Fitting a nanobody to an AsnC/Lrp ligand-binding domain

The surface this nanobody covers runs from a helix, through a short loop, onto neighbouring strands, and offers lysines, hydrophobic side chains and exposed backbone. It belongs to a transcription regulator AsnC/Lrp ligand binding domain-containing protein from Atribacterota. All structures and binding effects here are computed, not measured.

Target sequence: MAVQAYILLQIQVGKAQNVKKELALYSWVIRIDRVMGPFDLILLVEAEDNQEIGERLLKEIQKIHEVKSTLTCPII

Starting nanobody: EVQLVESGGGVVQPGGSLRLSCAASGFTSGFLAMYWYRQAAGIERELIASILGDGTEAYVDSVKGRFTISRDNSENTMYLQMNSLRAEDTGLYYCAAILRSRRRTGRYWGQGTLVTVSS

A model of the two together, with the target as the first chain:
């Protein structure tokens, strides 16, 4: 069965909306909220398993220049 | 059971317009995300547009400025307005959605609607 996770992103100042639009084109990213606090975006993602989440994070999200850090929280 | 049904495909001349519809049924809550894909002959299906639950829209470069995704909040229907159509837009267009059915969240696909752009 598919699994879901939250991914919390810190984004370069002023770039959160642009990053949000790019992330909306990733089919495994199903919700993106802009937030206040130590992170700028919270993603809800869905994949076949947690290994796929990790692979897509490295291949797709962490390649975005404006993403400074990520924190992945699998949903139990 | 969840069903997505596309409609609005057809034959159109270059420069013309079409509006595709995707009607969703059989789920217990609103859309988490909705998408349009297209598939030309001999090519992998490609994502071309998305609309998230908060209304955020995104488009690939090849359709940006020509296509507009939208949704009717009251009817669980998504649309793709396609303007300035080109021969390379010919293909089978699928809608897809992330929906909750009963107690399961999952990705669901429509059957596709054919768009042909030719003189």
């Amino acid at each position: 069965m598919a699994v879901q996770a939250y991914i919390l992103l810190q984004i370069q100042v002023g770039k959160a909306q642009n990053v949000k639009k790019e992330l909306a084109l990733y089919s495994w990213v199903i919700r993106i909220d802009r937030v206040m606090g130590p992170f700028d975006l919270i993603l809800l993602v869905e994949a076949e398993d947690n290994q796929e989440i990790g692979e897509r994070l490295l291949k797709e999200i962490q390649k975005i220049h404006e993403v400074k850090s990520t924190l992945t929280c699998p949903i139990i | 059971e969840v069903q997505l049904v596309e409609s609005g495909g057809g034959v159109v001349q270059p420069g013309g317009s079409l509006r595709l519809s995707c009607a969703a049924s059989g789920f217990t809550s609103g859309f988490l995300a909705m998408y349009w894909y297209r598939q030309a002959a001999g090519i992998e299906r490609e994502l071309i547009a998305s609309i998230l639950g908060d209304g955020t829209e995104a488009y690939v470069d090849s359709v940006k400025g020509r296509f507009t995704i939208s949704r009717d909040n009251s009817e669980n229907t998504m649309y793709l307005q396609m303007n300035s159509l080109r021969a390379e837009d010919t293909g089978l267009y699928y809608c897809a959605a992330i929906l909750r059915s009963r107690r399961r969240t999952g990705r669901y696909w429509g059957q596709g609607t054919l768009v042909t752009v030719s003189s």

Numbering is sequential along each chain, with no antibody scheme, and residues are the nanobody's unless marked as the target's. Each round mutates the working design, the best so far, and is compared with it.

Round 1. Does the Tyr35→Arg/Ile98→Val variant gain or lose affinity compared with the starting design?

Prediction: It gains affinity and becomes the working design. In CDR1, Tyr35 only grazes the target, whereas arginine hydrogen-bonds to the backbone of target Ala24, Tyr26, Ser27 and Val29. In CDR3, Val98 rests on target Ile30 as isoleucine does, and Arg107 gains a salt bridge to target Glu46. Arginine's several donors plausibly suit exposed backbone, though neither mutation is tested alone.

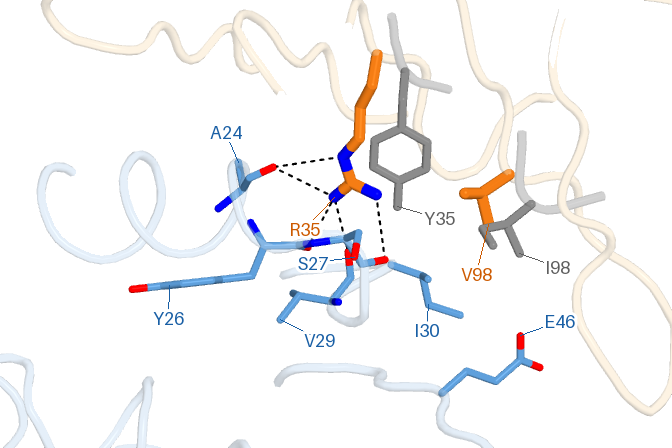
Tyr35→Arg/Ile98→Val near target Ala24, Ser27 and Ile30, with old side chains gray, new ones orange and target residues blue. Only one of the repeated predictions is pictured each time, with dashes for its possible hydrogen bonds; the text follows the consensus of the predictions, so the two can differ.

Round 2. Does Arg35→Leu/Thr56→Tyr give better affinity than the working design has?

Prediction: No, far poorer affinity. The variant has no reliable bound position, so its contacts are unknown. Leucine cannot supply arginine's hydrogen bonds, and tyrosine may crowd the spot where Thr56, in CDR2, meets target Lys20.

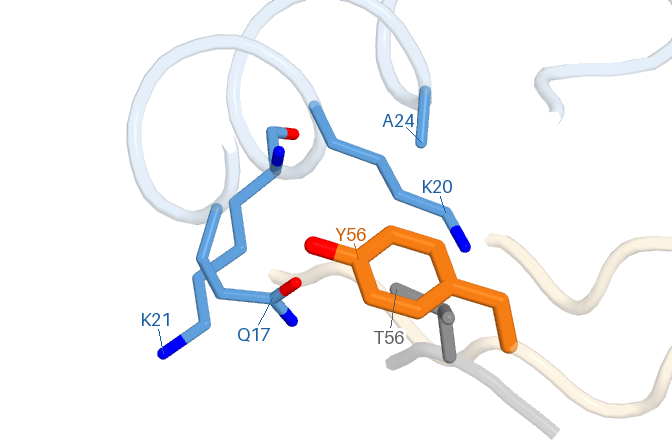
Thr56→Tyr beside target Gln17, Lys20, Lys21 and Ala24.

Round 3. Does Arg35→Tyr/Glu57→Asn/Arg104→Phe favour binding or disfavour it?

Prediction: It strongly disfavours it. No convincing complex emerges. In the working design, Glu57 and Arg104 only brush the target, so losing Arg35's backbone bonds is the likeliest cause, although the effects cannot be separated.

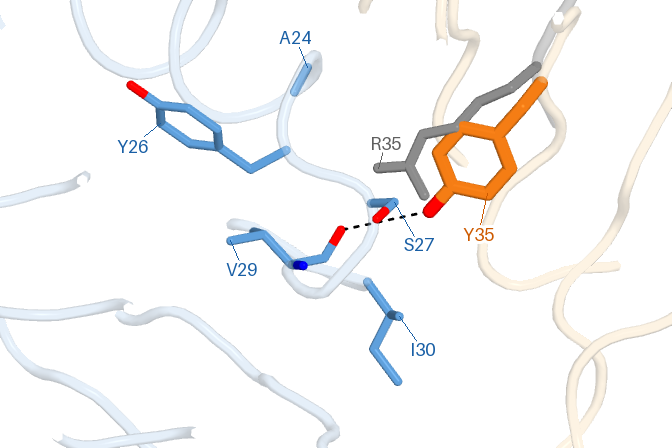
Arg35→Tyr beside target Ala24, Tyr26, Ser27 and Val29.

Round 4. What is your verdict on Ala58→Met/Arg107→Tyr: a help, a hindrance, or neither for binding?

Prediction: A large hindrance. The nanobody can no longer be placed with confidence. Ala58 sits against target Lys21 and Leu25, where methionine may not fit. Arg107 bonds to the backbone of target Ser27 and pairs with target Glu46, a charge pairing that tyrosine cannot make.

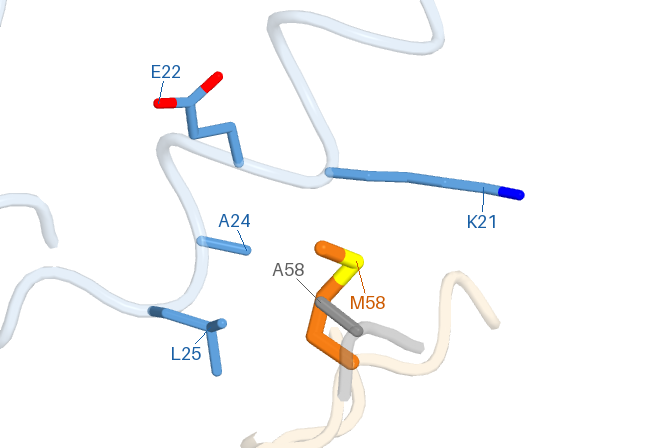
Ala58→Met beside target Lys21, Glu22, Ala24 and Leu25.

Round 5. Would you keep the Asp54→Trp/Thr56→Leu variant or drop it?

Prediction: Keep it; binding improves, and this is the new working design. Asp54's salt bridge to target Lys20 goes, and tryptophan finds no lasting partner. Leu56, however, reaches target Lys20, Ala24 and Ile32, where threonine meets only the lysine, and framework Val60 settles on target Leu25. Broader hydrophobic contact may outweigh the lost charge pair.

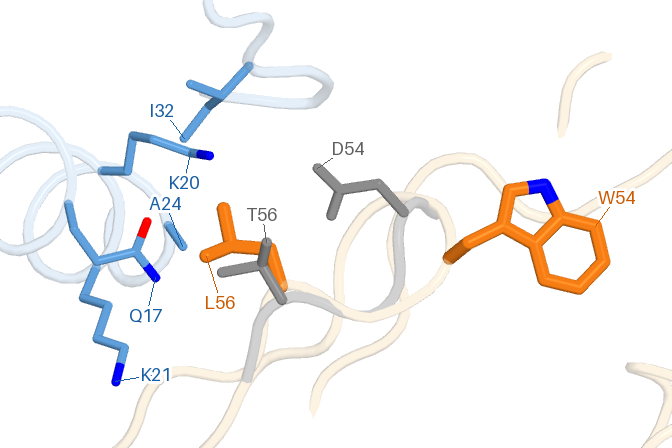
Asp54→Trp/Thr56→Leu beside target Lys20, Ala24 and Ile32.

Round 6. Does binding survive Arg35→Tyr/Trp54→Asp intact?

Prediction: No, it weakens greatly. Asp54 recovers the salt bridge to target Lys20, and Ala33 now meets target Ile30. Tyr35 lies against target Ser27 and bonds to its backbone, but lacks arginine's other bonds around the loop. The restored bridge apparently cannot make up for that.

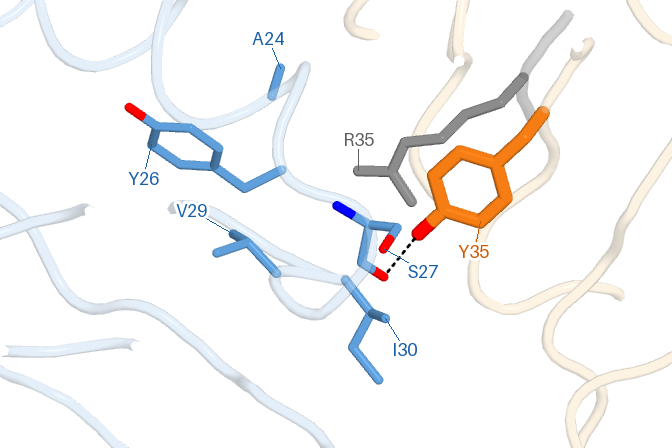
Arg35→Tyr with target Ala24, Tyr26, Ser27, Val29 and Ile30.

Round 7. Does the Ala33→Val/Arg35→Tyr/Trp54→Asp variant gain or lose affinity compared with the working design?

Prediction: It gains affinity, and all three mutations carry forward. Tyr35 and Asp54 make the same contacts as in round 6, and Arg107 loses its salt bridge. The two variants differ only at position 33 in CDR1, so valine accounts for the turnaround. It presses on target Ile30, which the working design's alanine only skims, and its branched side chain probably fills that space better. A pair of mutations can thus fare quite differently once a neighbour changes.

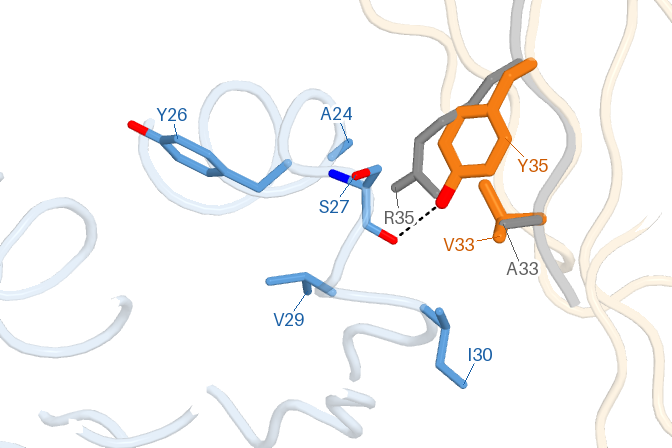
Ala33→Val/Arg35→Tyr beside target Ser27, Val29 and Ile30.

Round 8. Does Leu56→Tyr/Glu57→Tyr/Tyr59→Leu give better affinity than the working design has?

Prediction: No, poorer affinity. Tyr56 keeps leucine's contacts with target Lys20 and Lys21 and adds target Ala24, while Tyr57 and Leu59 offer little contact. Meanwhile Leu52 loses target Ala24, Thr105 loses its hydrogen bonds to target Gln4 and Glu46, and Lys64 nears the like-charged target Lys21. These indirect costs may exceed the local gain.

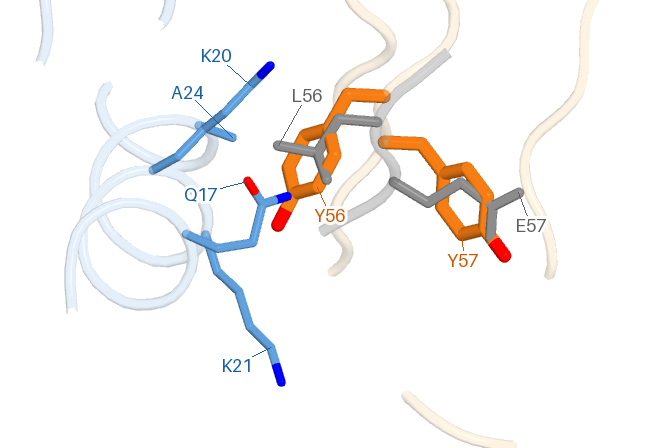
Leu56→Tyr/Glu57→Tyr beside target Lys20, Lys21 and Ala24.

Round 9. Does Leu52→Ile/Leu56→Trp/Tyr59→Trp favour binding or disfavour it?

Prediction: It disfavours it heavily. The modelling settles on no dependable arrangement. Leu52 normally nestles among target Lys20, Ala24 and Ile32. Altered branching there, or tryptophan's bulk at 56, could spoil the fit of CDR2 against the helix; position 59 has little contact to lose.

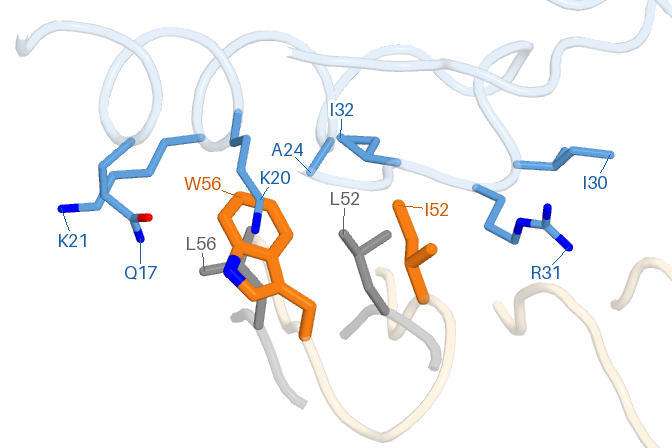
Leu52→Ile/Leu56→Trp beside target Lys20, Lys21, Ala24 and Ile32.

Round 10. Is Val33→Ile/Leu52→Ile a help, a hindrance, or neither for binding?

Prediction: A large hindrance. Ile33 still meets target Ile30, but Ile52 scarcely reaches target Lys20, Ala24 and Ile32, and Tyr35 no longer lies against target Ser27. Isoleucine branches closer to the backbone than leucine, so shape seems to matter at 52, though extra bulk at 33 may contribute.

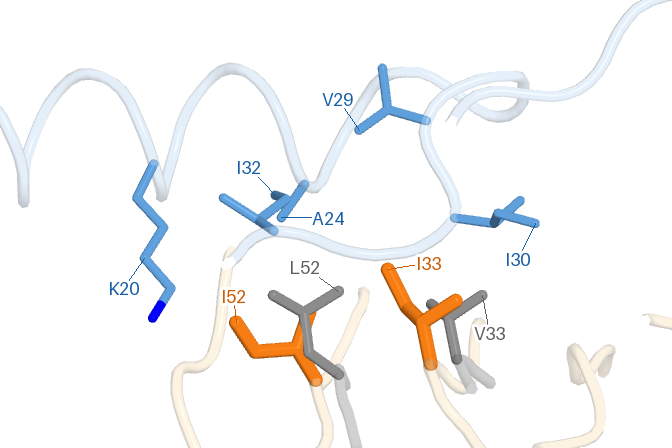
Val33→Ile/Leu52→Ile beside target Lys20, Ala24, Ile30 and Ile32.

Round 11. Would you keep the Ser50→Thr/Leu56→Val variant or drop it?

Prediction: Keep it; binding improves, and both mutations join the working design. Thr50 retains serine's hydrogen bond to the backbone of target Ala24 and adds packing against that residue, presumably through its extra methyl group. Val56 covers target Lys20 and Lys21 as leucine does, with less bulk. Either change could be responsible.

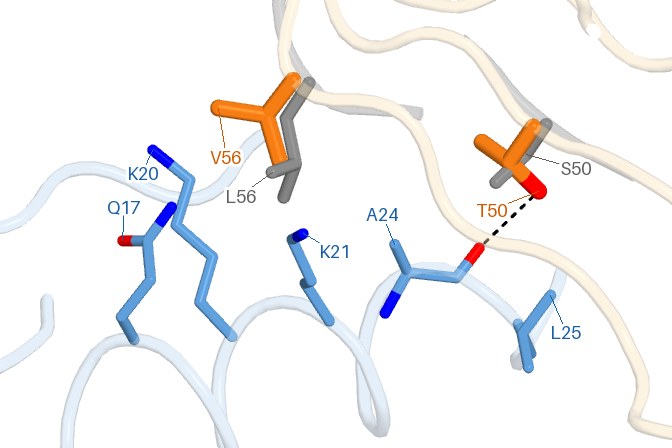
Ser50→Thr/Leu56→Val beside target Lys20, Lys21 and Ala24.

Round 12. Does binding survive Thr50→Ile/Asp54→Gly/Ala58→Asp intact?

Prediction: No, it weakens sharply. Where this variant would sit is uncertain, but each mutation has a plausible cost. Isoleucine lacks the hydroxyl that bonds to target Ala24, glycine cannot pair with target Lys20, and aspartate puts a charge beside hydrophobic target Leu25.

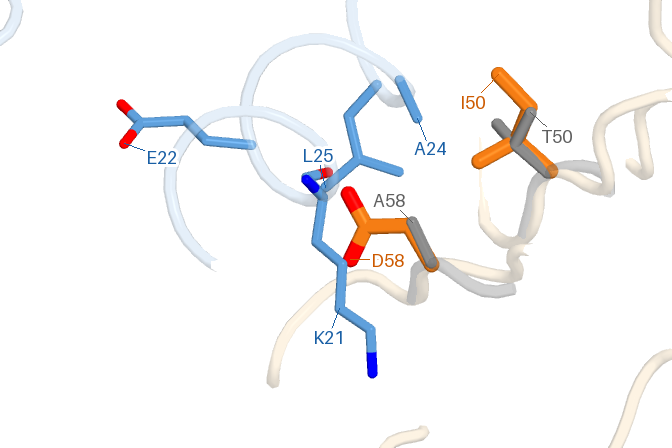
Thr50→Ile/Ala58→Asp, laid onto the earlier design's pose, beside target Lys21, Ala24 and Leu25.

Round 13. Does the Asp54→Arg/Tyr59→Ser variant gain or lose affinity compared with the working design?

Prediction: It loses a great deal of affinity. Arg54 trades the salt bridge with target Lys20 for one with target Asp33, but both it and Arg100 lie near positively charged target Arg31. Repulsion may outweigh the new bridge and a new backbone bond from Glu57 to target Lys21. Position 59 stays at the fringe, although losing its ring could affect the nanobody itself.

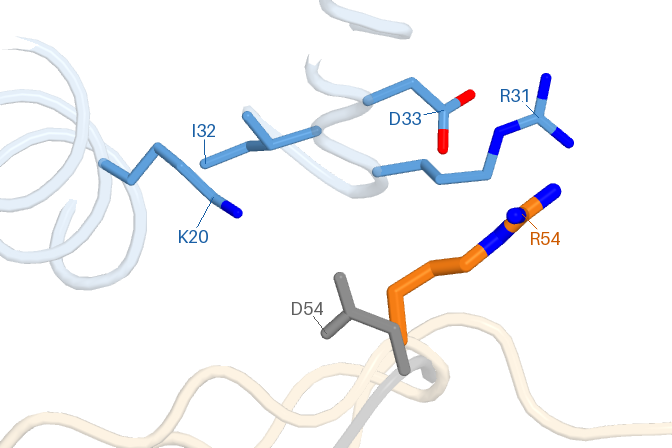
Asp54→Arg beside target Lys20, Arg31, Ile32 and Asp33.

Round 14. Does Tyr35→Ser/Thr50→Val give better affinity than the working design has?

Prediction: No, far poorer affinity. Ser35 seems too short to reach target Ser27, and Val50 touches target Ala24 without hydrogen-bonding to it. Leu32 and Val33 also lose target Ile30, and Leu52 loses target Ile32. Despite new contacts from Thr105, removing both backbone anchors appears to loosen the surrounding packing.

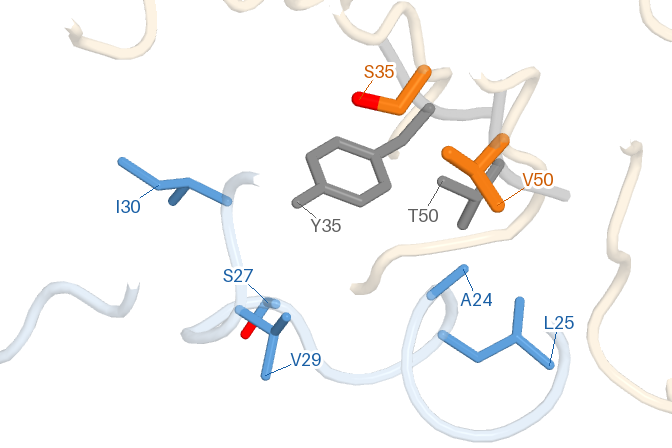
Tyr35→Ser/Thr50→Val beside target Ala24, Ser27 and Ile30.

Round 15. Does Tyr35→Leu/Val56→Ile favour binding or disfavour it?

Prediction: It strongly disfavours it. No trustworthy binding mode is found. Position 56 accommodates both leucine and valine in earlier rounds, so suspicion falls on Leu35, whose side chain cannot bond to target Ser27. That remains an inference.

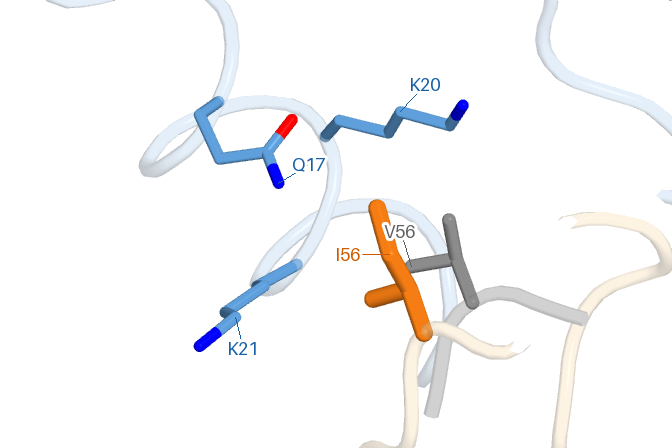
Val56→Ile beside target Gln17, Lys20 and Lys21.

Round 16. What is your verdict on Thr50→Ser/Glu57→Thr: a help, a hindrance, or neither for binding?

Prediction: Neither, really, so the working design stays. Ser50 keeps the hydrogen bond to target Ala24 but gives up the packing, while Thr57 gains a backbone hydrogen bond to target Lys21. The effects may both be small, or they may cancel.

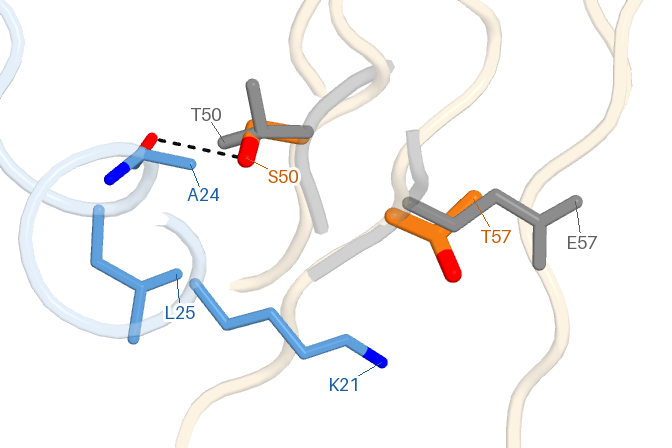
Thr50→Ser/Glu57→Thr beside target Lys21, Ala24 and Leu25.

The best design overall comes from round 11. It differs from the start by Ala33→Val/Ser50→Thr/Thr56→Val/Ile98→Val and is predicted to bind far better, with a confidently modelled interface.

Final nanobody: EVQLVESGGGVVQPGGSLRLSCAASGFTSGFLVMYWYRQAAGIERELIATILGDGVEAYVDSVKGRFTISRDNSENTMYLQMNSLRAEDTGLYYCAAVLRSRRRTGRYWGQGTLVTVSS

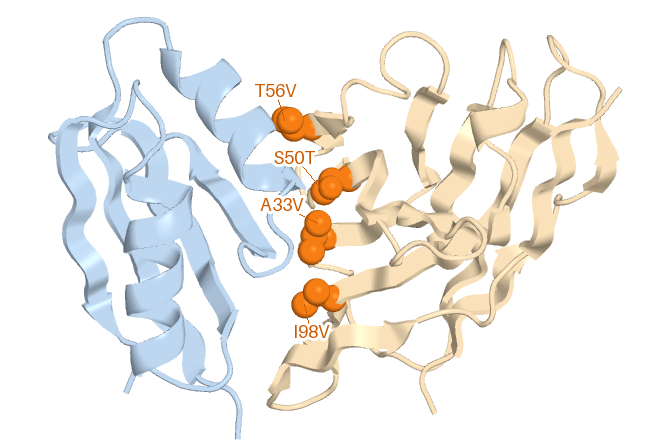
The whole final complex, with the target pale blue, the nanobody pale orange and side chains that differ from the start as orange spheres.

The predictions favour a binder that hydrogen-bonds to this target's exposed backbone and surrounds those bonds with compact hydrophobic side chains. Position 50 does best with a small hydroxyl-bearing residue for target Ala24. Position 35 needs a long donor for the loop around target Ser27, either arginine or tyrosine supported by Val33. In CDR3, Arg107 also bonds to that loop, and Thr105 reaches target Gln4 and Glu46.

For packing, the predictions favour Leu32, Val33 and Val98 around target Ile30, with Leu47, Ala58 and Val60 around target Leu25. They prefer leucine at 52, between the target's helix and its Ile32, and a modest aliphatic residue at 56 against the target's lysines. Asp54 suits target Lys20, though one improved variant does without it. The changes to avoid, each seen only alongside others, are short or nonpolar residues at 35, loss of the hydroxyl at 50, isoleucine at 52, positive charge at 54, aromatic rings at 56, and bulk or charge at 58.